# Substitutions in an antibody Fv directed at a bacterial HIT domain-containing protein

The site on this bacterial HIT domain-containing protein posed a mixed chemical problem: an acidic N-terminal segment lay alongside nonpolar side chains, histidines and loops bearing basic residues. An antibody Fv had to cover the nonpolar surface while accommodating charges of both signs. All structures and binding effects described here were predicted by computation, and none was measured.

Target sequence: MEDCIFCRIIKREIPAEIEKETENLLVFKDRSPKAPIHLLLVPKTHYRDITVADGKVWEEIRQVSSKIAKEKNLKGFRLVHNAGEAAIVPHMHVHLLAEIKADREV

Starting Fv: VH: EVQLVQSGAEVKKPGASVKVSCKASGYTVSRYWTHWVRQAPGQGLEWIGGIWIYFGVKVYRRKFQGRVTMTADTSTSTVYMELSSLRSEDTAVYYCARKNRRGALDVWGQGTLVTVSS VL: DVQVTQSPSSLSASVGDRVTITCRSSQSLLNSRGTNALSWYLHKPGKAPQLLIYEASNRASGVPDRFSGSGSGTDFTLTISSLQPEDFATYYCMQSYDLKLTFGQGTKVEIK

Predicted structure:
């Protein structure tokens, strides 16, 4: 088994609080939230980051993020993707941070 | 500078428990795997287990399952390994080490000698 | 579980010799990111282990040029091109393909 913690979460070998699942994405709560709502949108396929991911995966993340925002009636949110050495886990994921204010530093 | 500093040597009787501390400085300990490795006299390096605080994940070598517990205190940047039901064959130097993003143990503590004797 | 086995268990060599140590894994260590999850360590009595090589072939910072790693998949090699007095030590390979890490049994390099 590869040493990717997100791959193990996708395979249900490590528990997570799953918010939504599609054919190609798993969405679950971050265990160390940086906002009142902090979700991780994670492709089931192991791409290290956006620089190698299929463009259809990026578009699906956008669509699912928008759907989550509508379903939860989010008044504002921020999407963050950390590529390369900026990432804690080298498996592509997008942070959705919500219930935050505009004065939050970038 | 990135460092791991461990607690001092321990002498224990069979059946007791030992808890070794590993204090990190120069980096955020919760964002990396911390692993424990030991070396008994005349033996090679033996992996015991690891903890990733940020994700709340712990993995243990099967032979230690049920006897080892790894915990952390993020306010003091300290990771702990507790080994219970000690036996003479648990006499070893115990190391903590950080696993980096490239999958290697790049930072090691100085080691803690645990001696188990009657 | 992933096992790794080193060869030889020990060797005797003189200063200036080329030394080659092999590590074989029970399964491929080439991950989906295209890197081999294999690292090499040097260990001397009374000191903490020291990382030499990561991802099979990359020298860690501060490691002399005489150390090199090669191999992919299941077969890996550590080479010391010209053995120095400080290189007499025990060497370990370690796999990190799995979350559960595994060390080889070690190779002791002794003075001839």
């Amino acid at each position: 088994m590869e040493d990717c913690i997100f791959c193990r979460i996708i395979k249900r070998e490590i528990p997570a609080e799953i918010e939504k699942e599609t054919e190609n994405l798993l969405v679950f709560k971050d265990r160390s939230p940086k906002a009142p709502i902090h979700l991780l949108l994670v492709p089931k396929t192991h791409y290290r980051d956006i620089t190698v991911a299929d463009g259809k995966v990026w578009e699906e993340i956008r669509q699912v993020s928008s759907k989550i925002a509508k379903e939860k009636n989010l008044k504002g949110f921020r999407l963050v993707h950390n590529a390369g050495e900026a990432a804690i886990v080298p498996h592509m994921h997008v942070h959705l941070l919500a219930e935050i204010k505009a004065d939050r530093e970038v | 500078e990135v460092q791991l500093v461990q607690s001092g040597a321990e002498v224990k009787k069979p059946g007791a428990s030992v808890k070794v501390s590993c204090k990190a400085s120069g980096y955020t300990v919760s964002r990396y795997w911390t692993h424990w490795v030991r070396q008994a006299p005349g033996q090679g390096l033996e992996w015991i287990g690891g903890i990733w605080i940020y994700f709340g994940v712990k993995v243990y070598r099967r032979k230690f399952q049920g006897r080892v517990t790894m915990t952390a205190d993020t306010s003091t940047s300290t990771v702990y390994m507790e080994l219970s039901s000690l036996r003479s064959e648990d006499t070893a130097v115990y190391y903590c080490a950080r696993k980096n993003r490239r999958g290697a143990l790049d930072v090691w503590g100085q080691g803690t000698l645990v001696t188990v004797s009657s | 579980d992933v096992q790794v086995t080193q060869s030889p268990s020990s060797l005797s060599a003189s200063v200036g010799d080329r030394v080659t140590i092999t590590c074989r894994s029970s399964q491929s260590l080439l991950n989906s990111r295209g890197t081999n999850a294999l690292s090499w360590y040097l260990h001397k009595p009374g000191k903490a282990p020291q990382l030499l090589i990561y991802e099979a072939s990359n020298r860690a910072s501060g490691v002399p040029d005489r150390f090199s790693g090669s191999g992919s998949g299941t077969d890996f090699t550590l080479t010391i091109s010209s053995l120095q007095p400080e290189d007499f030590a025990t060497y370990y390979c370690m796999q990190s393909y799995d979350l559960k890490l595994t060390f080889g049994q070690g190779t002791k390099v002794e003075i001839k």

Binder residues carry the prefix HC (heavy chain) or LC (light chain), and unprefixed residues belong to the target. Numbering is sequential along each chain. Each trial was built on and compared with the current lead, initially the starting Fv.

## Trial 1: LC Ser32Arg

In silico, the affinity of the LC Ser32Arg variant declined relative to the starting Fv, which was retained. LC Ser32, in CDR-L1, had formed hydrogen bonds with Glu2. The variant could not be placed reliably on the target, so its contacts offered no explanation.

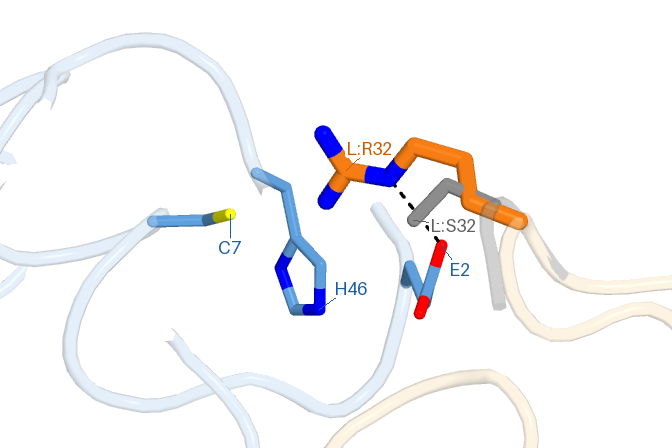
LC Ser32Arg, with the old side chain in gray, the new one in orange, and target residues Glu2, Cys7 and His46 in blue. These views use one predicted model apiece and draw its polar contacts as dashes; the text counts only contacts that most of the models share.

## Trial 2: HC Tyr54Phe + LC Asn31Gly

HC Tyr54Phe + LC Asn31Gly was predicted to be a weaker binder than the current lead and was discarded. HC Tyr54, in CDR-H2, had hydrogen-bonded to Asp30, and LC Asn31 had rested against Glu2. Removing either the hydroxyl or the amide may have been costly, but no dependable model of the complex emerged.

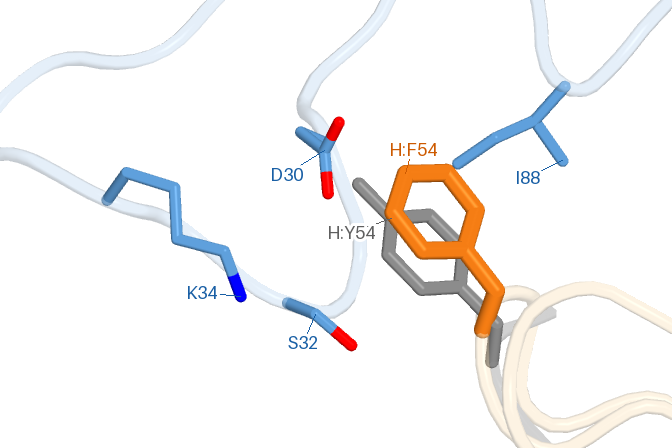
HC Tyr54Phe with Asp30, Ser32, Lys34 and Ile88.

## Trial 3: HC Phe55Trp + HC Arg101Leu

HC Phe55Trp + HC Arg101Leu left the modelled hold on the target about as it was, and the current lead stood. The indole kept the contacts with Ile5, Phe6 and Val89 and also reached Phe28 and Leu40. In CDR-H3, HC Leu101 still touched Ile88 but lost arginine's hydrogen bond to its backbone. Gain and loss may have cancelled.

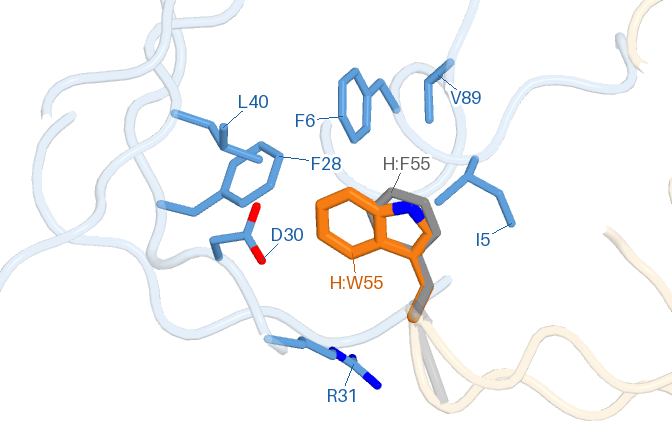
HC Phe55Trp with Ile5, Phe6, Phe28, Arg31, Leu40 and Val89.

## Trial 4: HC Trp52Val

The binder was altered by HC Trp52Val, and its predicted grip was thereby loosened. HC Trp52, in CDR-H2, had lain against Ile5, Ile88 and Val89. Short, β-branched valine may have reached this nonpolar patch poorly, although the complex was too uncertain to confirm that. The substitution was dropped.

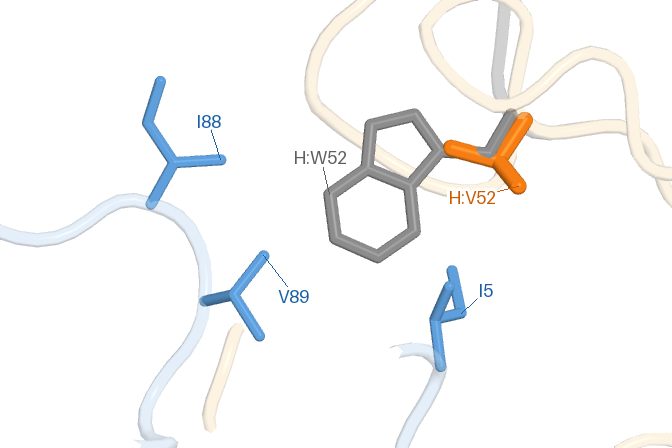
HC Trp52Val with Ile5, Ile88 and Val89.

## Trial 5: HC Arg31Lys + HC Trp52Leu

Computed affinity improved greatly with HC Arg31Lys + HC Trp52Leu, which became the current lead. In CDR-H1, HC Lys31 kept the contact with Ile88 without arginine's close approach to the like-charged Lys34. HC Leu52 retained only Ile88 among tryptophan's partners. Nearby, HC Ile53 gained a backbone hydrogen bond to Ser32, and HC Tyr54 exchanged its bonds to Asp30 and Ser32 for a backbone bond to Lys34. Reduced repulsion and a reseated CDR-H2 were both plausible causes, but the substitutions were not tested separately.

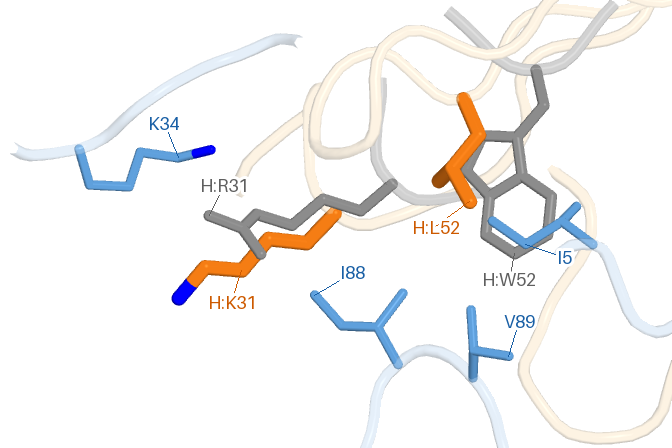
HC Arg31Lys + HC Trp52Leu with Ile5, Lys34, Ile88 and Val89.

## Trial 6: HC Arg101Ser + LC Ser96Asp

As a variant of the current lead, HC Arg101Ser + LC Ser96Asp was a weaker predicted binder and was not kept. Both original residues had only grazed the target, and neither replacement engaged it steadily. Salt bridges from LC Arg33 to Asp3 and from LC Asp98 to Arg8 disappeared, possibly because an extra carboxylate in CDR-L3 was unfavorable near the acidic N-terminal segment.

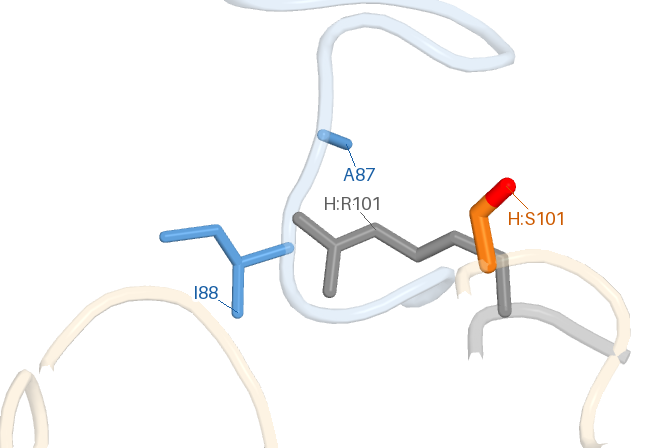
HC Arg101Ser with Ala87 and Ile88.

## Trial 7: HC Lys31Val + LC Asn31Lys

HC Lys31Val + LC Asn31Lys left the computed hold looser, and the pair was set aside. HC Val31 still met Ile88, and LC Lys31 still met Glu2, though without forming a salt bridge. LC Arg33 lost its bridge to Asp3, while LC Asp98 came close to that same acid. These indirect changes may have accounted for the decline.

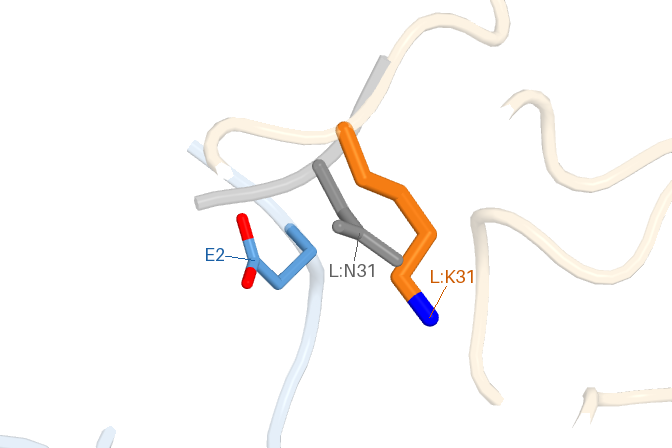
LC Asn31Lys with Glu2.

## Trial 8: HC Leu52Pro + LC Ser96Asn

Introducing HC Leu52Pro + LC Ser96Asn loosened the predicted grip sharply, so the current lead was retained. HC Pro52 gave up Ile88 and merely brushed Ile5, while LC Asn96 remained as marginal to Asp3 as serine had been. The backbone hydrogen bonds from HC Ile53 to Ser32 and HC Tyr54 to Lys34 were lost, suggesting that proline's constrained ring distorted CDR-H2.

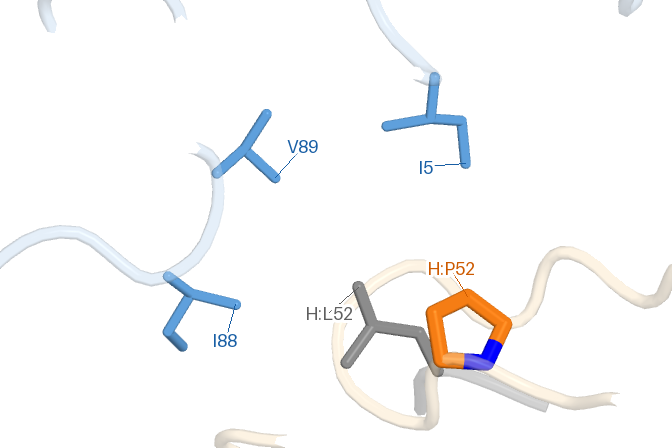
HC Leu52Pro with Ile5, Ile88 and Val89.

## Trial 9: HC Leu52Asn + LC Leu99Phe

In silico, affinity declined with HC Leu52Asn + LC Leu99Phe, and neither was carried forward. In CDR-L3, LC Phe99 added Cys4 and Arg8 to leucine's contacts with Asp3 and Ile5. Polar HC Asn52, however, no longer lay against Ile88, and CDR-H2 reverted toward its starting hydrogen bonds. That reversion may have outweighed the broader light-chain contact.

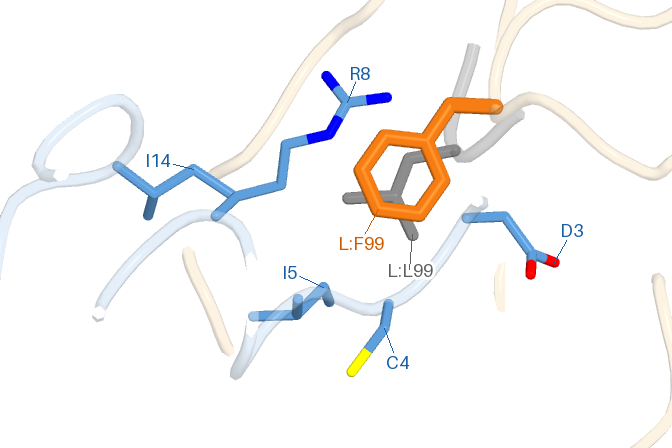
LC Leu99Phe with Asp3, Cys4, Ile5, Arg8 and Ile14.

## Trial 10: HC Ile53Asn + LC Leu99Trp

HC Ile53Asn + LC Leu99Trp was modelled as a much weaker binder and was discarded. LC Trp99 reached Arg8 and Ile14 and hydrogen-bonded to the Asp3 backbone. HC Asn53 lost the backbone bond to Ser32, HC Tyr54 lost its bond to Lys34, and HC Leu52 left Ile88. Added light-chain contact again appeared not to compensate for a disturbed CDR-H2.

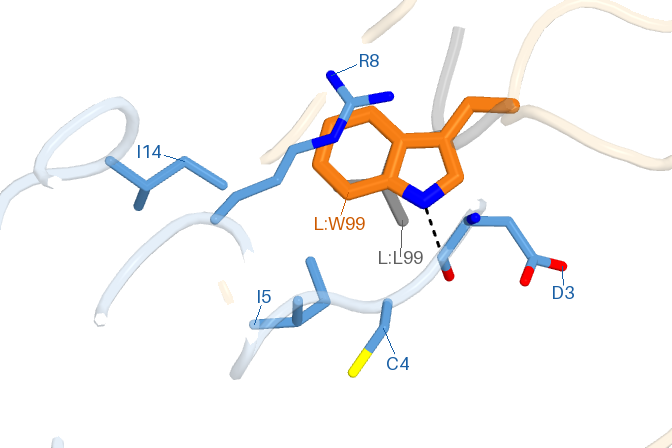
LC Leu99Trp with Asp3, Cys4, Ile5, Arg8 and Ile14.

## Trial 11: HC Ile53Trp + LC Ser32Arg

HC Ile53Trp + LC Ser32Arg left the predicted hold tighter, and this variant became the current lead. Where serine had offered only hydrogen bonds to Glu2, LC Arg32 formed a salt bridge with it and hydrogen-bonded to His46. HC Trp53 preserved the backbone bond to the target's Ser32, and HC Gly56 gained another. Because LC Ser32Arg alone had fared worse in trial 1, its value probably depended on the accompanying heavy-chain sequence.

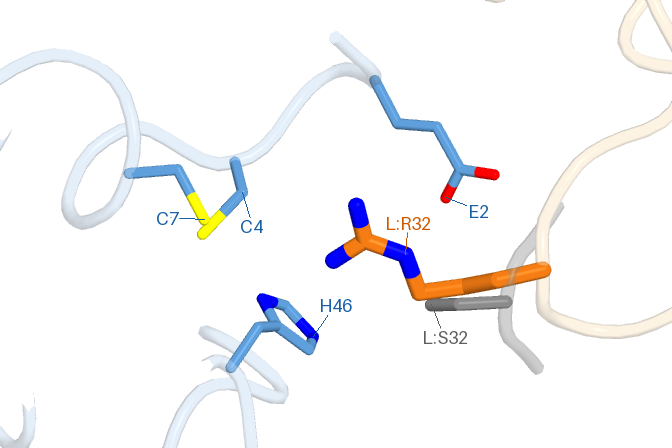
LC Ser32Arg with Glu2, Cys4, Cys7 and His46.

## Trial 12: LC Tyr97Arg

The binder was altered by LC Tyr97Arg, which tightened its computed grip and was carried forward. This CDR-L3 position kept its main-chain hydrogen bond with Asp3, traded contact with Glu2 for Met1, and gained a salt bridge to Asp3. LC Val2, LC Gln27 and LC Asp98 also closed around Met1, although LC Arg32 lost its hydrogen bond to His46. Better charge complementarity was a likely source of the gain.

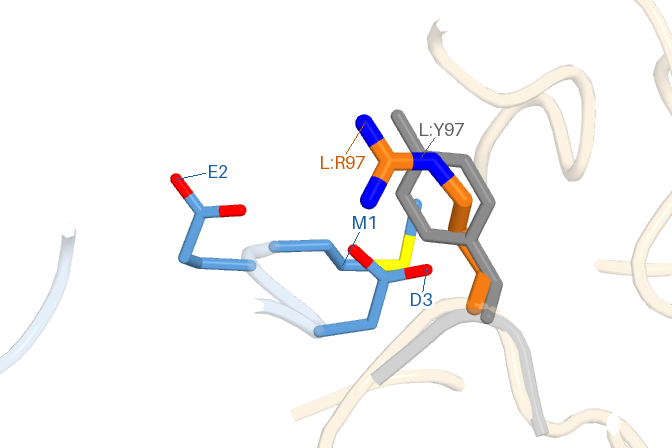
LC Tyr97Arg with Met1, Glu2 and Asp3.

## Trial 13: HC Gly56Lys + LC Arg32Asn

Predicted affinity fell steeply with HC Gly56Lys + LC Arg32Asn, and the current lead stood. The shorter, neutral LC Asn32 lost the Glu2 salt bridge and scarcely reached His46. HC Lys56 leaned on Arg31 but lacked glycine's backbone bond to Ser32, and the bonds from HC Trp53 to Ser32 and HC Tyr54 to Lys34 also went. Both chains may therefore have contributed.

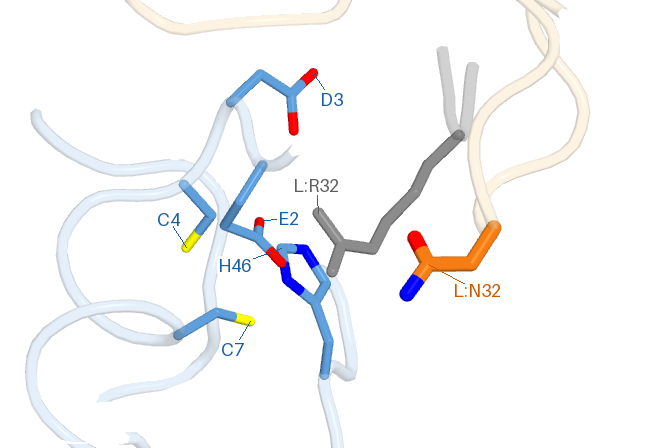
LC Arg32Asn with Glu2, Asp3, Cys4, Cys7 and His46.

## Trial 14: LC Gln27Glu + LC Arg32Asn

LC Gln27Glu + LC Arg32Asn was a weaker binder in the calculations and was not adopted. LC Glu27 lost glutamine's contact with Met1, and LC Asn32 touched Met1 instead of pairing with Glu2. LC Arg33 replaced LC Arg97 as the salt-bridge partner of Asp3. Making CDR-L1 less positive presumably suited this acidic segment poorly.

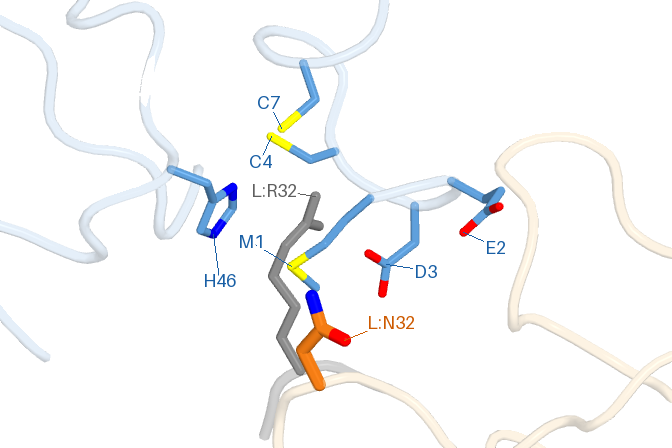
LC Arg32Asn with Met1, Glu2, Asp3 and His46.

## Trial 15: LC Ser96His + LC Asp98Val

LC Ser96His + LC Asp98Val left the modelled hold far looser, and both were dropped. LC His96, like serine, only skimmed Asp3. LC Val98 kept the Met1 contact but could reproduce neither aspartate's salt bridge with Arg8 nor its hydrogen bond to the Glu2 backbone. Loss of the carboxylate seemed the likelier cause, although it was not isolated.

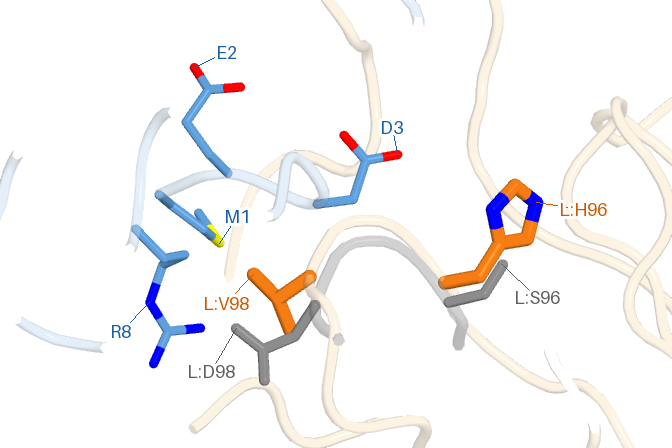
LC Ser96His + LC Asp98Val with Met1, Glu2, Asp3 and Arg8.

## Trial 16: HC Gly56Leu + LC Arg33Lys

With HC Gly56Leu + LC Arg33Lys, the expected grip loosened, and the current lead was kept. Neither LC Arg33 nor its replacement made a lasting target contact. HC Leu56 lay against Arg31, as lysine had, and CDR-H2 again lost backbone bonds to Ser32 and Lys34. Similar disruption by such different side chains suggested that this loop arrangement relied on glycine's small size or flexibility.

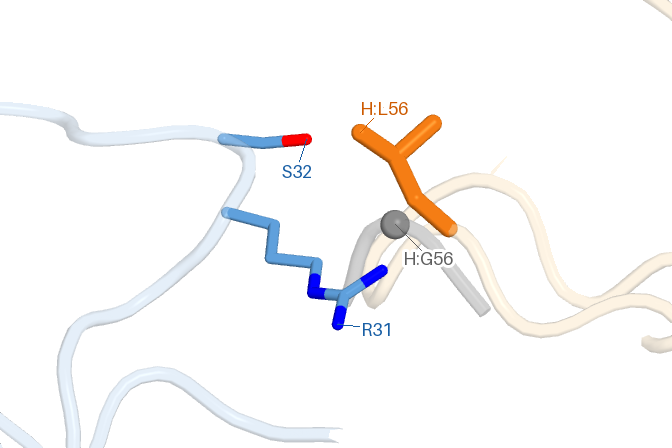
HC Gly56Leu with the target's Arg31 and Ser32.

## Trial 17: LC Arg32Ser

In silico, the affinity of the LC Arg32Ser variant declined greatly, so arginine stayed. Serine engaged neither Glu2 nor His46. The salt bridge from LC Arg97 to Asp3 vanished too, as did the Met1 contacts of LC Val2 and LC Gln27. This single reversion indicated that arginine, though unfavorable in the starting Fv, now helped to position the whole N-terminal segment.

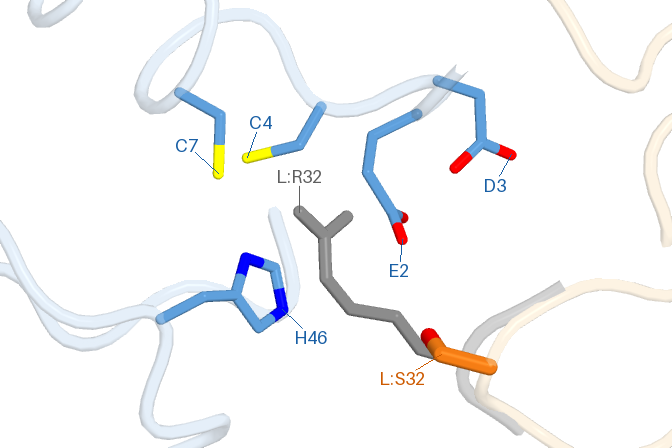
LC Arg32Ser with Glu2, Asp3, Cys4, Cys7 and His46.

## Trial 18: HC Phe55Ile

HC Phe55Ile was predicted to be a far weaker binder than the current lead and was discarded. The phenyl ring had nestled among Ile5, Phe6, Leu40, Ile88, Val89, His93 and His95. Isoleucine kept only Ile5 and Phe6 of these and engaged Asp30 and Arg31, while HC Tyr54 hydrogen-bonded to the histidines. The smaller, branched side chain apparently could not fill the pocket.

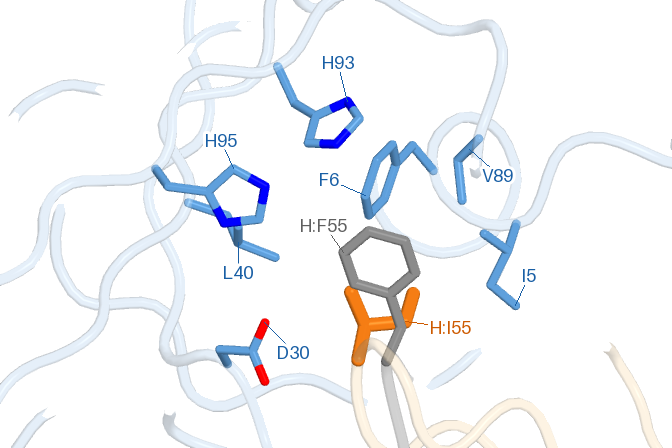
HC Phe55Ile with Ile5, Phe6, Asp30, Leu40, Val89, His93 and His95.

## HC Arg31Lys + HC Trp52Leu + HC Ile53Trp + LC Ser32Arg + LC Tyr97Arg

The best design overall came from trial 12 and carried these five substitutions. It was predicted to bind far better than the starting Fv, and its interface was modelled with confidence.

Final Fv: VH: EVQLVQSGAEVKKPGASVKVSCKASGYTVSKYWTHWVRQAPGQGLEWIGGILWYFGVKVYRRKFQGRVTMTADTSTSTVYMELSSLRSEDTAVYYCARKNRRGALDVWGQGTLVTVSS VL: DVQVTQSPSSLSASVGDRVTITCRSSQSLLNRRGTNALSWYLHKPGKAPQLLIYEASNRASGVPDRFSGSGSGTDFTLTISSLQPEDFATYYCMQSRDLKLTFGQGTKVEIK

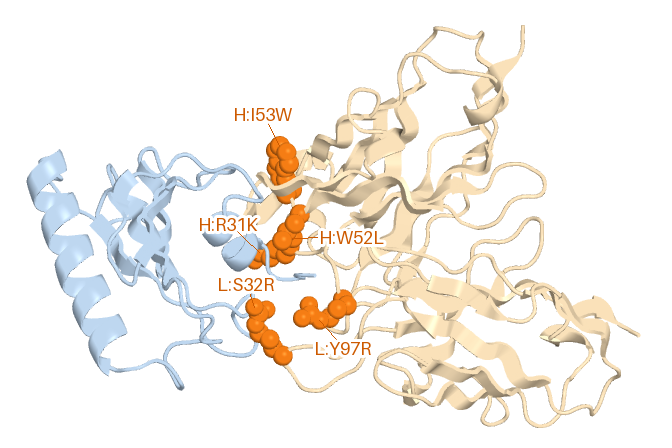
The whole final complex, with the target in pale blue, the binder in pale orange, and side chains that differ from the start as orange spheres.

On the heavy chain, the predictions favored an aromatic ring, HC Phe55, in the pocket lined by Phe6, Leu40, Val89 and the histidines. They also favored HC Lys31 and HC Leu52 against Ile88, and a CDR-H2 whose HC Trp53, HC Tyr54 and HC Gly56 made backbone hydrogen bonds with Ser32 and Lys34. On the light chain, they favored matched charges: LC Arg97 for Asp3, LC Asp98 for Arg8 and, in this improved background, LC Arg32 for Glu2.

The clearest changes to avoid were isoleucine at HC 55, valine at HC 52 and removal of an established LC Arg32. Evidence from paired substitutions, and thus less certain, also disfavored proline or asparagine at HC 52, large side chains at HC 56, aromatic residues at LC 99, loss of LC Asp98 and added acids facing the target's N-terminal segment.